# Side-chain recognition between a minibinder and lysozyme

The starting design is a helical minibinder of 80 residues that rests against its target, lysozyme, through its second and fourth helices and the loops following them. All structures and binding outcomes here are computed predictions, with no affinity measurements behind them.

Target sequence: MDPRALALIKEFEGFVPYAYKDAVGVWTIGYGTTAAAGLGIDPGPGMMVTEAEAEGYLLRGLEKFAASITPAVTRPATPAQMGAMLSLAYNIGPGAFLKSSVLRRFNEGDVAGAADAFRMWNKAGGKNLKGLTRRREAERALFLSNGG

Starting design: MSRYEKAVRRFLETARREGFSPSEFEERFAFLLNELEDDEDFTDEELREAIDYARRNAGGYEGELYRMLRRSGYGPYFSR

Folding the sequences together gives this model.
């Protein structure tokens, strides 16, 4: 993985050094790691993790997650392009990414149009969210970095 | 207490009083943050302070808070 992609995902996922229950009652730690990730960690009450340990779990989880989107990328992608698309897919979900104009335009060879399409993913509840806009611009910049 | 922390406090009090569902909490808190950022005098530090206040005072909404912050691009604004 491009190290800039990992850094971007770390930034936007945010680090929590202690275990907490997520919105559906699942124990979660670090950059959002759960036992369901199958990484050999089982978050529970009182558990702590260092940032370095959490980064390791995040990277391994992202490598497993990448299998959900990589087969649909039909054109050669640079590490930065793949990393940016992975970051988007990780945030919006693999199903939404697979149907996105980002993937479609990339597969058509329209790199500039694919980059612009990241910006379309900036809403929740019908409203533009500034936090999402910031993440999408960072992903777009990464996507274009190795293309330039 | 900053104006942004006061807004978060009122939000959390309302959420507890009315018993917001997980999705209602997440959507409405995202909208609150977005409104705070519409302030012409907005600063990143004030937003971080408000989010830190929410983290310390979320009570039973801690999971919804973190999910919303991650999903909506606010990861840069939370630390311990």
């Amino acid at each position: 993985m491009d190290p800039r992609a990992l850094a971007l995902i770390k930034e936007f996922e945010g680090f929590v050094p202690y275990a907490y229950k997520d919105a559906v009652g699942v124990w979660t730690i670090g950059y959002g790691t759960t036992a369901a990730a199958g990484l050999g960690i089982d978050p529970g009450p009182g558990m702590m993790v260092t940032e370095a340990e959490a980064e390791g779990y995040l990277l391994r989880g992202l490598e497993k997650f990448a299998a959900s989107i990589t087969p649909a990328v039909t054109r050669p992608a640079t590490p930065a392009q793949m990393g940016a698309m992975l970051s988007l897919a990780y945030n919006i979900g693999p199903g939404a990414f697979l149907k996105s104009s980002v993937l479609r335009r990339f597969n058509e060879g329209d790199v500039a149009g694919a980059a612009d399409a990241f910006r379309m993913w900036n809403k929740a509840g019908g409203k533009n969210l500034k936090g999402l806009t910031r993440r999408r611009e960072a992903e777009r910049a990464l996507f274009l970095s190795n293309g330039g | 207490m900053s104006r942004y922390e006061k807004a978060v406090r009122r939000f959390l009090e309302t959420a507890r009083r009315e018993g917001f569902s997980p999705s209602e909490f997440e959507e409405r808190f995202a909208f609150l943050l977005n409104e705070l950022e519409d302030d012409e005098d907005f600063t990143d530090e004030e937003l971080r302070e408000a989010i830190d206040y929410a983290r310390r005072n979320a009570g039973g909404y801690e999971g919804e808070l973190y999910r919303m912050l991650r999903r909506s691009g606010y990861g840069p604004y939370f630390s311990r």

Binder helix 2 lies along the target's G125–K130 stretch, and the acidic loop after it pairs with target K130 and R134. Helix 4 meets target Y18, Y20 and A23, while its R70 hydrogen-bonds to the target backbone. The binder's tail covers target E11, F12, G14 and V16.

Each candidate is made from, and compared with, the best design so far, called the reference. Target residues are always identified as such; all others belong to the binder.

## The two helices and their loops

The first candidate combines F31→N, E62→F, G73→Y and Y74→Q. In the reference, F31 lies against target G125, K127 and L129, E62 hydrogen-bonds to target Y18, G73 makes little contact, and Y74 covers target G131. The set is predicted to destabilize the complex severely. No reliable pose emerges, so the cause is uncertain, though losing two aromatic contacts may contribute.

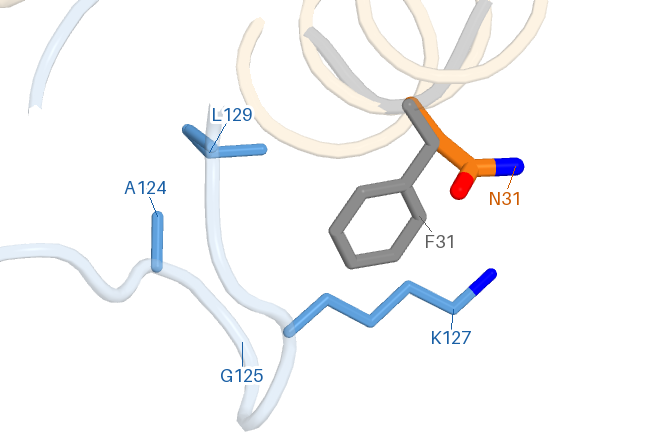
F31→N is overlaid on the earlier pose near target G125, K127 and L129, with the old side chain gray, the new one orange and target residues blue. The close-ups each come from a single predicted structure, whose polar contacts are dashed; only those that persist from model to model count as bonds in the text.

Y66→L, R70→K and Y74→F come next. Y66 touches target V16 and Y20 and hydrogen-bonds to target Y18; R70 bonds to target Y20 and the backbone of target E13, G14 and G30; Y74 meets target G131. Predicted affinity decreases. F74 adds target L129, but L66 keeps only target Y20, and K70 loses the bonds to target G30 and Y20. The thinner hydrogen-bond network is a likely cause.

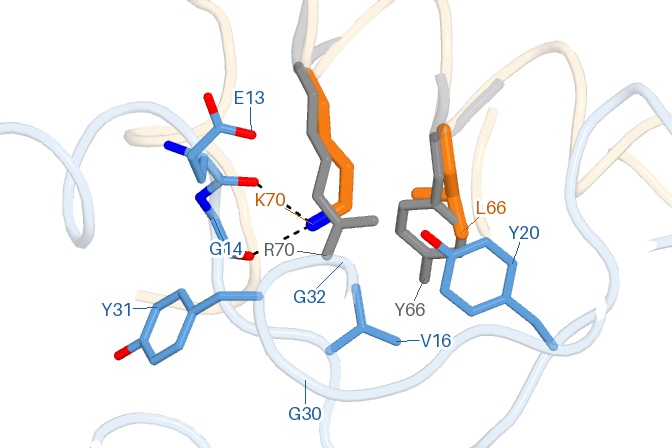
R70→K and Y66→L are shown with target E13, G14, V16, Y20 and G30.

Another candidate carries A30→F, E62→Y and R71→L. A30 grazes target L129, E62 engages target Y18 and Y20, and the R71 backbone bonds to target N91. This combination ranks far worse. It cannot be placed with confidence, and crowding by the new rings is only one possible explanation.

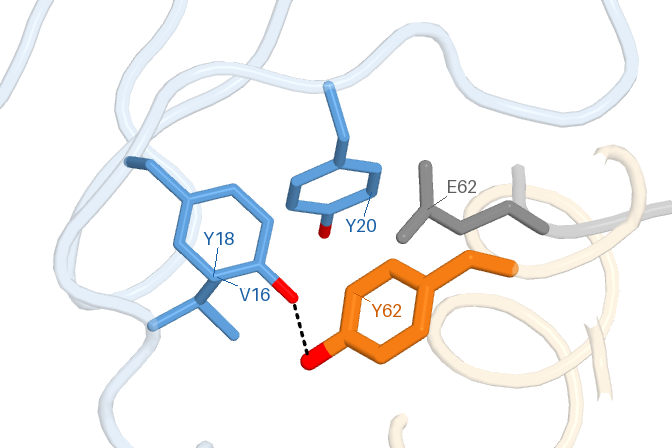
E62→Y appears beside target V16, Y18 and Y20.

E37→Q alters a residue that touches target K130 and forms a salt bridge with target R134. It comes with E64→M, beside target A23, and P76→M, over target E11 and F12. The predicted effect is negative. Both methionines keep the old contacts, while Q37 trades the salt bridge for bonds to the backbone of target N128 and K130, perhaps a poor exchange on this basic surface.

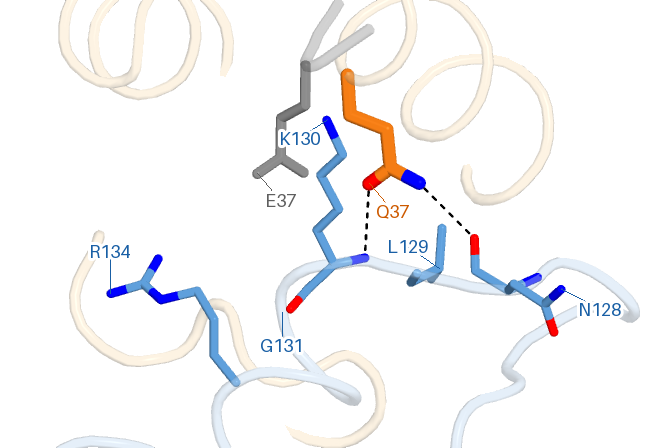
E37→Q is drawn with target N128, K130 and R134.

D38→Q, R70→K, P76→Q and F78→W are tested together. D38 pairs with target K130, R70 holds its backbone network, P76 covers target E11 and F12, and F78 covers target G14 and V16. The mutations are predicted to be strongly deleterious. Without a dependable pose, the loss cannot be assigned to any one of them.

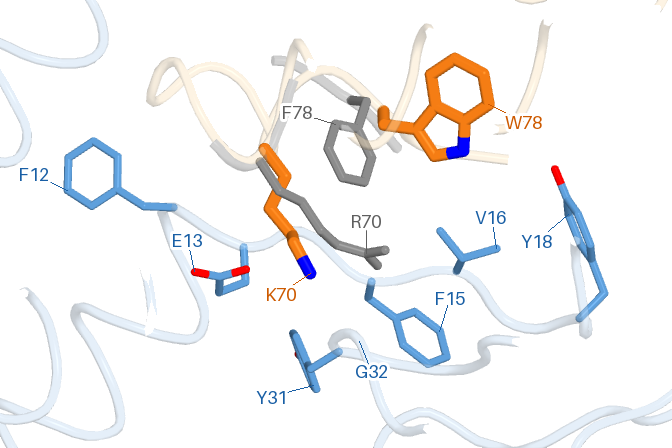
R70→K and F78→W are shown near target F12, E13, V16 and Y18.

T14→R, E26→L and G75→A involve more peripheral residues: T14 has no lasting target contact, E26 brushes target A23, and G75 skims target E11, F12 and G14. The candidate ranks worse. R14 and L26 find no steady partner, A75 meets target F12, and N34 loses its bond to the target K130 backbone. These shifts do not identify a cause.

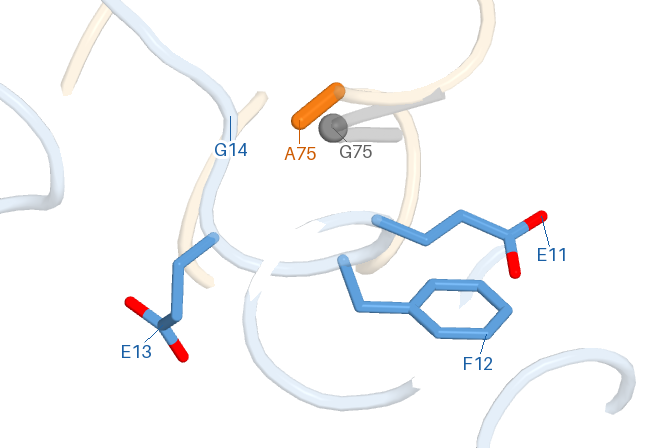
G75→A is shown against target E11 through G14.

## The acidic loop and the target's basic patch

E37→D, on its own, shortens the side chain that touches target K130 and pairs with target R134. It is predicted to stabilize the complex, and the candidate becomes the reference. D37 keeps both interactions and D38 gains packing against target K130, although Y77 loses contact with target R134. With one fewer methylene, aspartate may hold the same charge in place at a lower cost in flexibility.

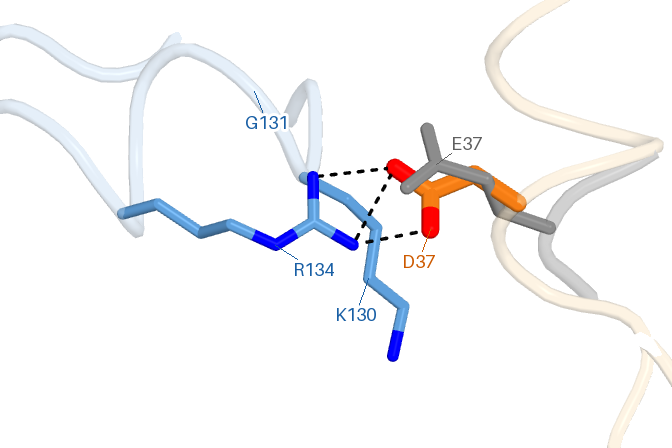
E37→D is drawn beside target K130, G131 and R134.

## The rim of the interface and the tail

R67→I replaces an arginine that only brushes target A23 and V24. Predicted affinity decreases. I67 is similarly marginal, near target D22 and A23, so the contacts leave the loss unexplained.

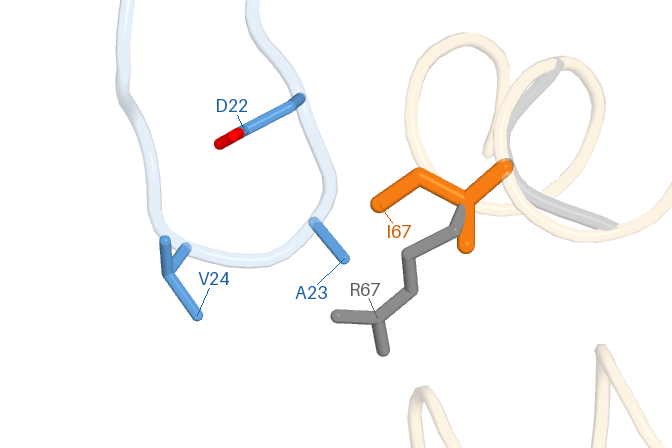
R67→I appears with target D22, A23 and V24.

G75→A returns alone, adding a methyl group where glycine skims target E11 through G14. The mutation is predicted to be neutral and is not kept. A75 settles against target F12 and E13, which suggests that a methyl fits here but contributes little.

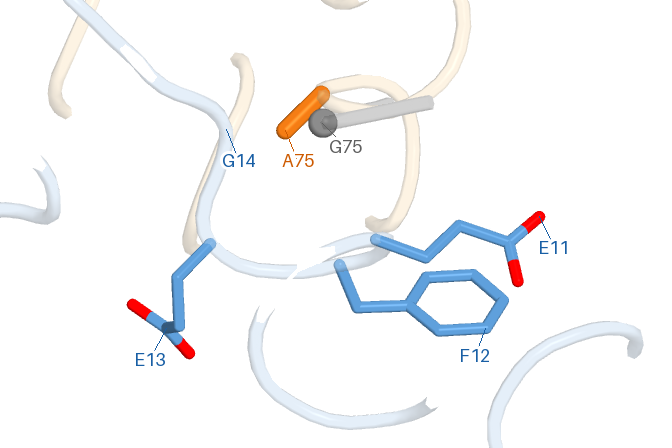
G75→A is shown beside target E11, F12, E13 and G14.

The next candidate joins G75→A to N34→H, R67→Q and F78→M. N34 bonds to the backbone of target N128 and K130, F78 covers target G14 and V16, and R67 and G75 make only glancing contacts. The predicted effect is positive, and all four mutations enter the reference. H34 lies against target K127, M78 retains target G14, and Q67 and A75 remain peripheral. A30 now reaches target G125 and K127, and M68 reaches target A124. Closer seating on this target loop may outweigh the lost hydrogen bonds, but no single mutation can take the credit.

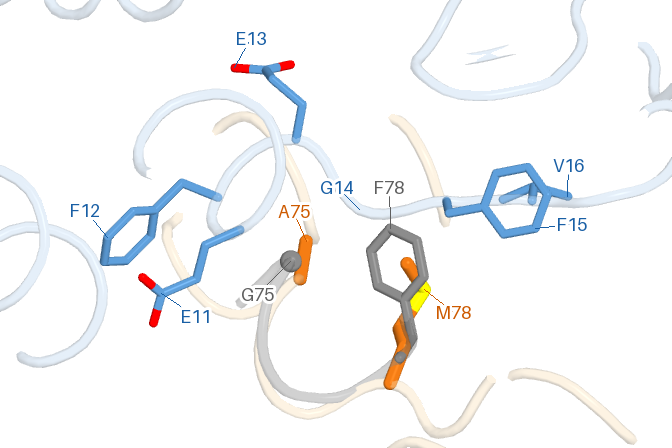
F78→M and G75→A are drawn along target E11 through V16.

E27→M, G63→A and S72→N follow. E27 grazes target G125, while G63 and S72 make backbone-to-backbone hydrogen bonds with target K21 and L132, respectively. Predicted affinity decreases sharply. M27 meets target G125, and N72 keeps its bond while adding target L129, but A63 touches target D22 in place of the bond to target K21. Extra bulk where backbones approach closely may displace the binder, even as it creates contacts.

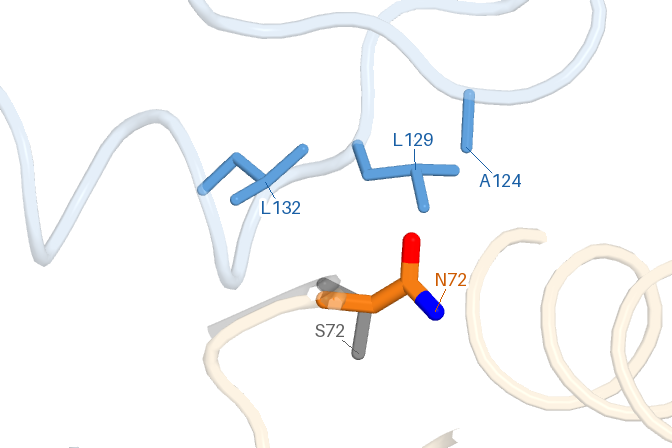
S72→N is shown with target A124, L129 and L132.

## Charged contacts and their surroundings

D37→E restores the longer acid where aspartate touches target K130 and pairs with target R134. The reversal ranks worse. E37 bonds to the target K130 backbone and no longer pairs with target R134, while D38 loses its salt bridge to target K130. Both directions of this exchange favor aspartate, implying that reach matters even when charge is unchanged.

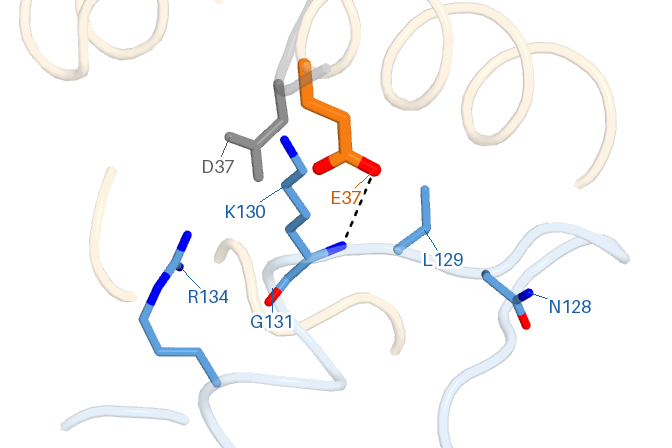
D37→E appears near target L129, K130 and R134.

R70→K is now made alone, at the residue bonding to target Y20 and the backbone of target E13, G14 and G30. It is predicted to destabilize the complex. K70 still touches target E13 and keeps a backbone bond to target N91, but the side-chain hydrogen bonds disappear. A single amino group apparently cannot replace arginine's broad, planar array of donors.

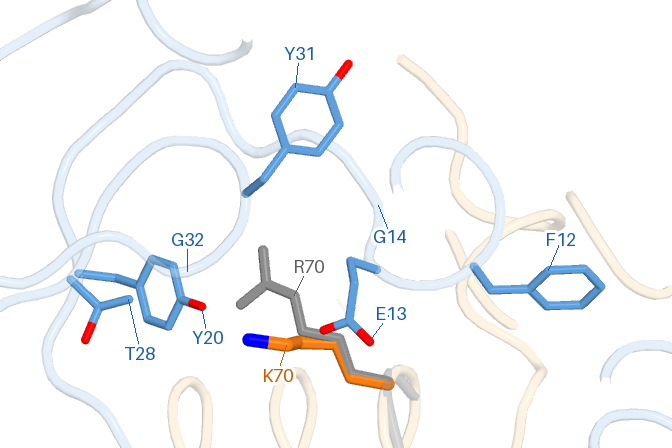
R70→K is drawn among target E13, G14 and Y20.

Q67→V places a branched, nonpolar residue where glutamine lightly touches target A23. Predicted affinity is essentially unchanged, and Q67 stays. V67 only skirts target D22 and A23, consistent with a position that offers little hydrophobic packing.

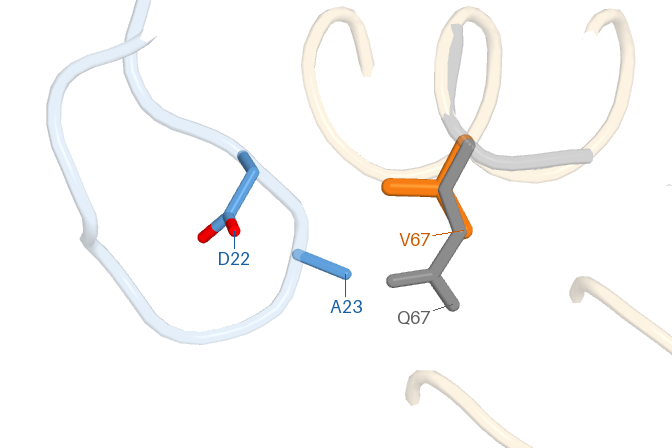
Q67→V is shown beside target D22 and A23.

In helix 3, L47→V shortens a residue that scarcely reaches target R134. The mutation is predicted to be deleterious. V47 has no persistent target contact, and the salt bridges from D37 to target R134 and from D38 to target K130 both vanish. Leucine may support the acidic loop from within the binder.

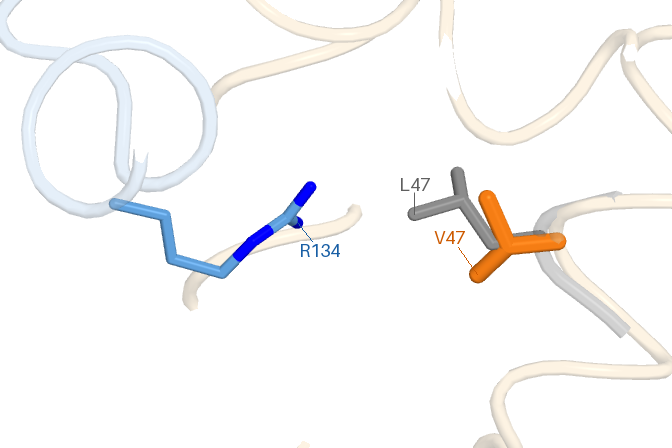
L47→V appears with target R134.

E27→Q, R70→Y and Y77→F are combined. E27 sits at the edge of target G125, R70 makes its hydrogen-bond network, and Y77 now bonds to target R134. The predicted effect is strongly negative. Q27 remains marginal, Y70 lies on target E13 and G14 without arginine's side-chain bonds, and F77 touches target R134 without bonding. Aromatic packing seems a poor substitute for these polar interactions.

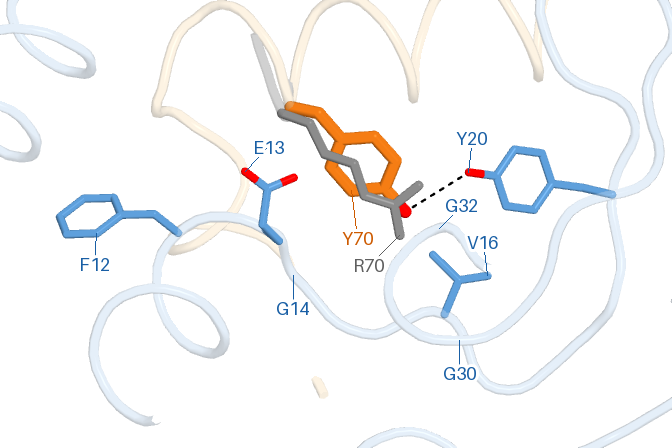
R70→Y is shown among target E13, G14, Y20 and G30.

## The helix faces along the target's A124–L132 stretch

H34→G, D38→W, E64→Y and M68→Y change the residues that meet target K127, K130, A23 and A124, respectively. This candidate ranks far worse. G34 loses contact, W38 touches target K130 without a salt bridge, Y64 stays on target A23, and Y68 shifts to target L129. The lost charge pair and a helix-weakening glycine could both contribute.

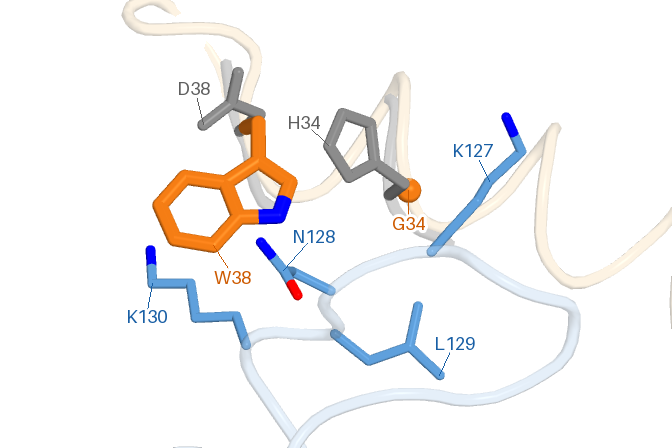
D38→W and H34→G are drawn along target K127 through K130.

Another combination is G63→R, R71→W, S72→V and A75→E. G63 and S72 bond to the backbone of target K21 and L132; R71 grazes target N91, A124 and L132; A75 skims target E11 through G14. The set is predicted to destabilize the complex greatly. No trustworthy pose is found, although large side chains at the formerly small positions 63 and 75 might obstruct the approach.

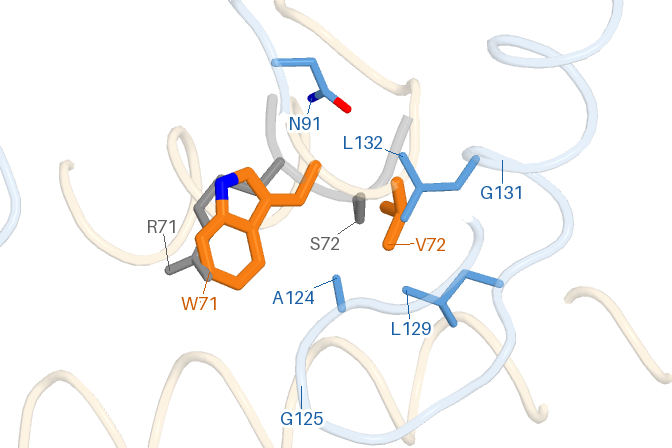
R71→W and S72→V are overlaid on the earlier pose near target N91, A124, L129 and L132.

E27→V, F31→Y and R71→K are made together. F31 rests on target K127, while E27 lightly touches target G125 and R71 brushes target N91, A124 and L132. The mutations are predicted to be beneficial and are carried forward. Each new residue keeps its predecessor's contacts, and D39 takes over from D38 in pairing with target K130. The contacts do not clearly explain the gain.

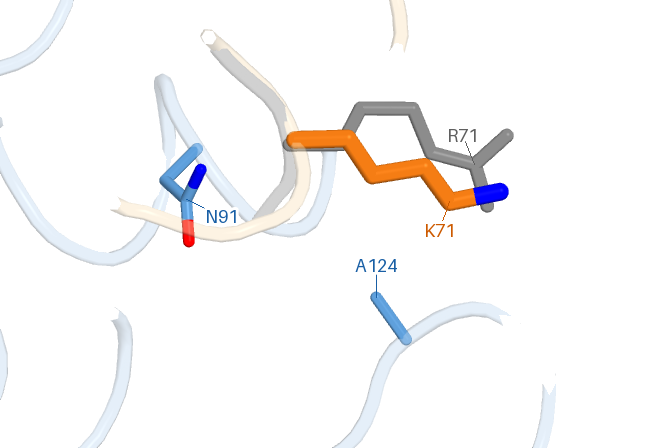
R71→K is shown beside target N91 and A124.

## The interface as a whole

This last candidate is the best overall and ranks far better than the start in the predictions. It carries E27→V, F31→Y, N34→H, E37→D, R67→Q, R71→K, G75→A and F78→M, and its interface is modelled with confidence.

Final design: MSRYEKAVRRFLETARREGFSPSEFEVRFAYLLHELDDDEDFTDEELREAIDYARRNAGGYEGELYQMLRKSGYAPYMSR

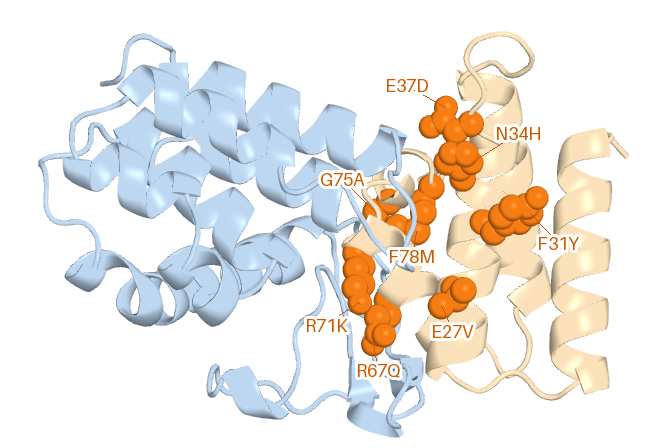
The final complex has lysozyme in pale blue, the binder in pale orange and side chains that differ from the start as orange spheres.

The predictions most clearly favor arginine at position 70, bonding to target Y20 and the backbone of target E13, G14 and G30, and aspartate at 37, facing target K130 and R134. They also prefer leucine to valine at 47, perhaps as support for that loop. Every reference has another acid, at 38 or 39, paired with target K130.

Evidence elsewhere comes mostly from grouped mutations and is less certain. Favored designs keep E62 and Y66 against target Y18 and Y20, small residues at 63 and 72, and Y74, P76 and Y77 in the tail, while A30, an aromatic residue at 31, H34 and M68 line target A124–K127. Hydrophobic residues at 67 bring no predicted gain. The predictions argue against lysine or tyrosine at 70, lengthening or neutralizing the loop acids, and adding bulk where the two backbones meet.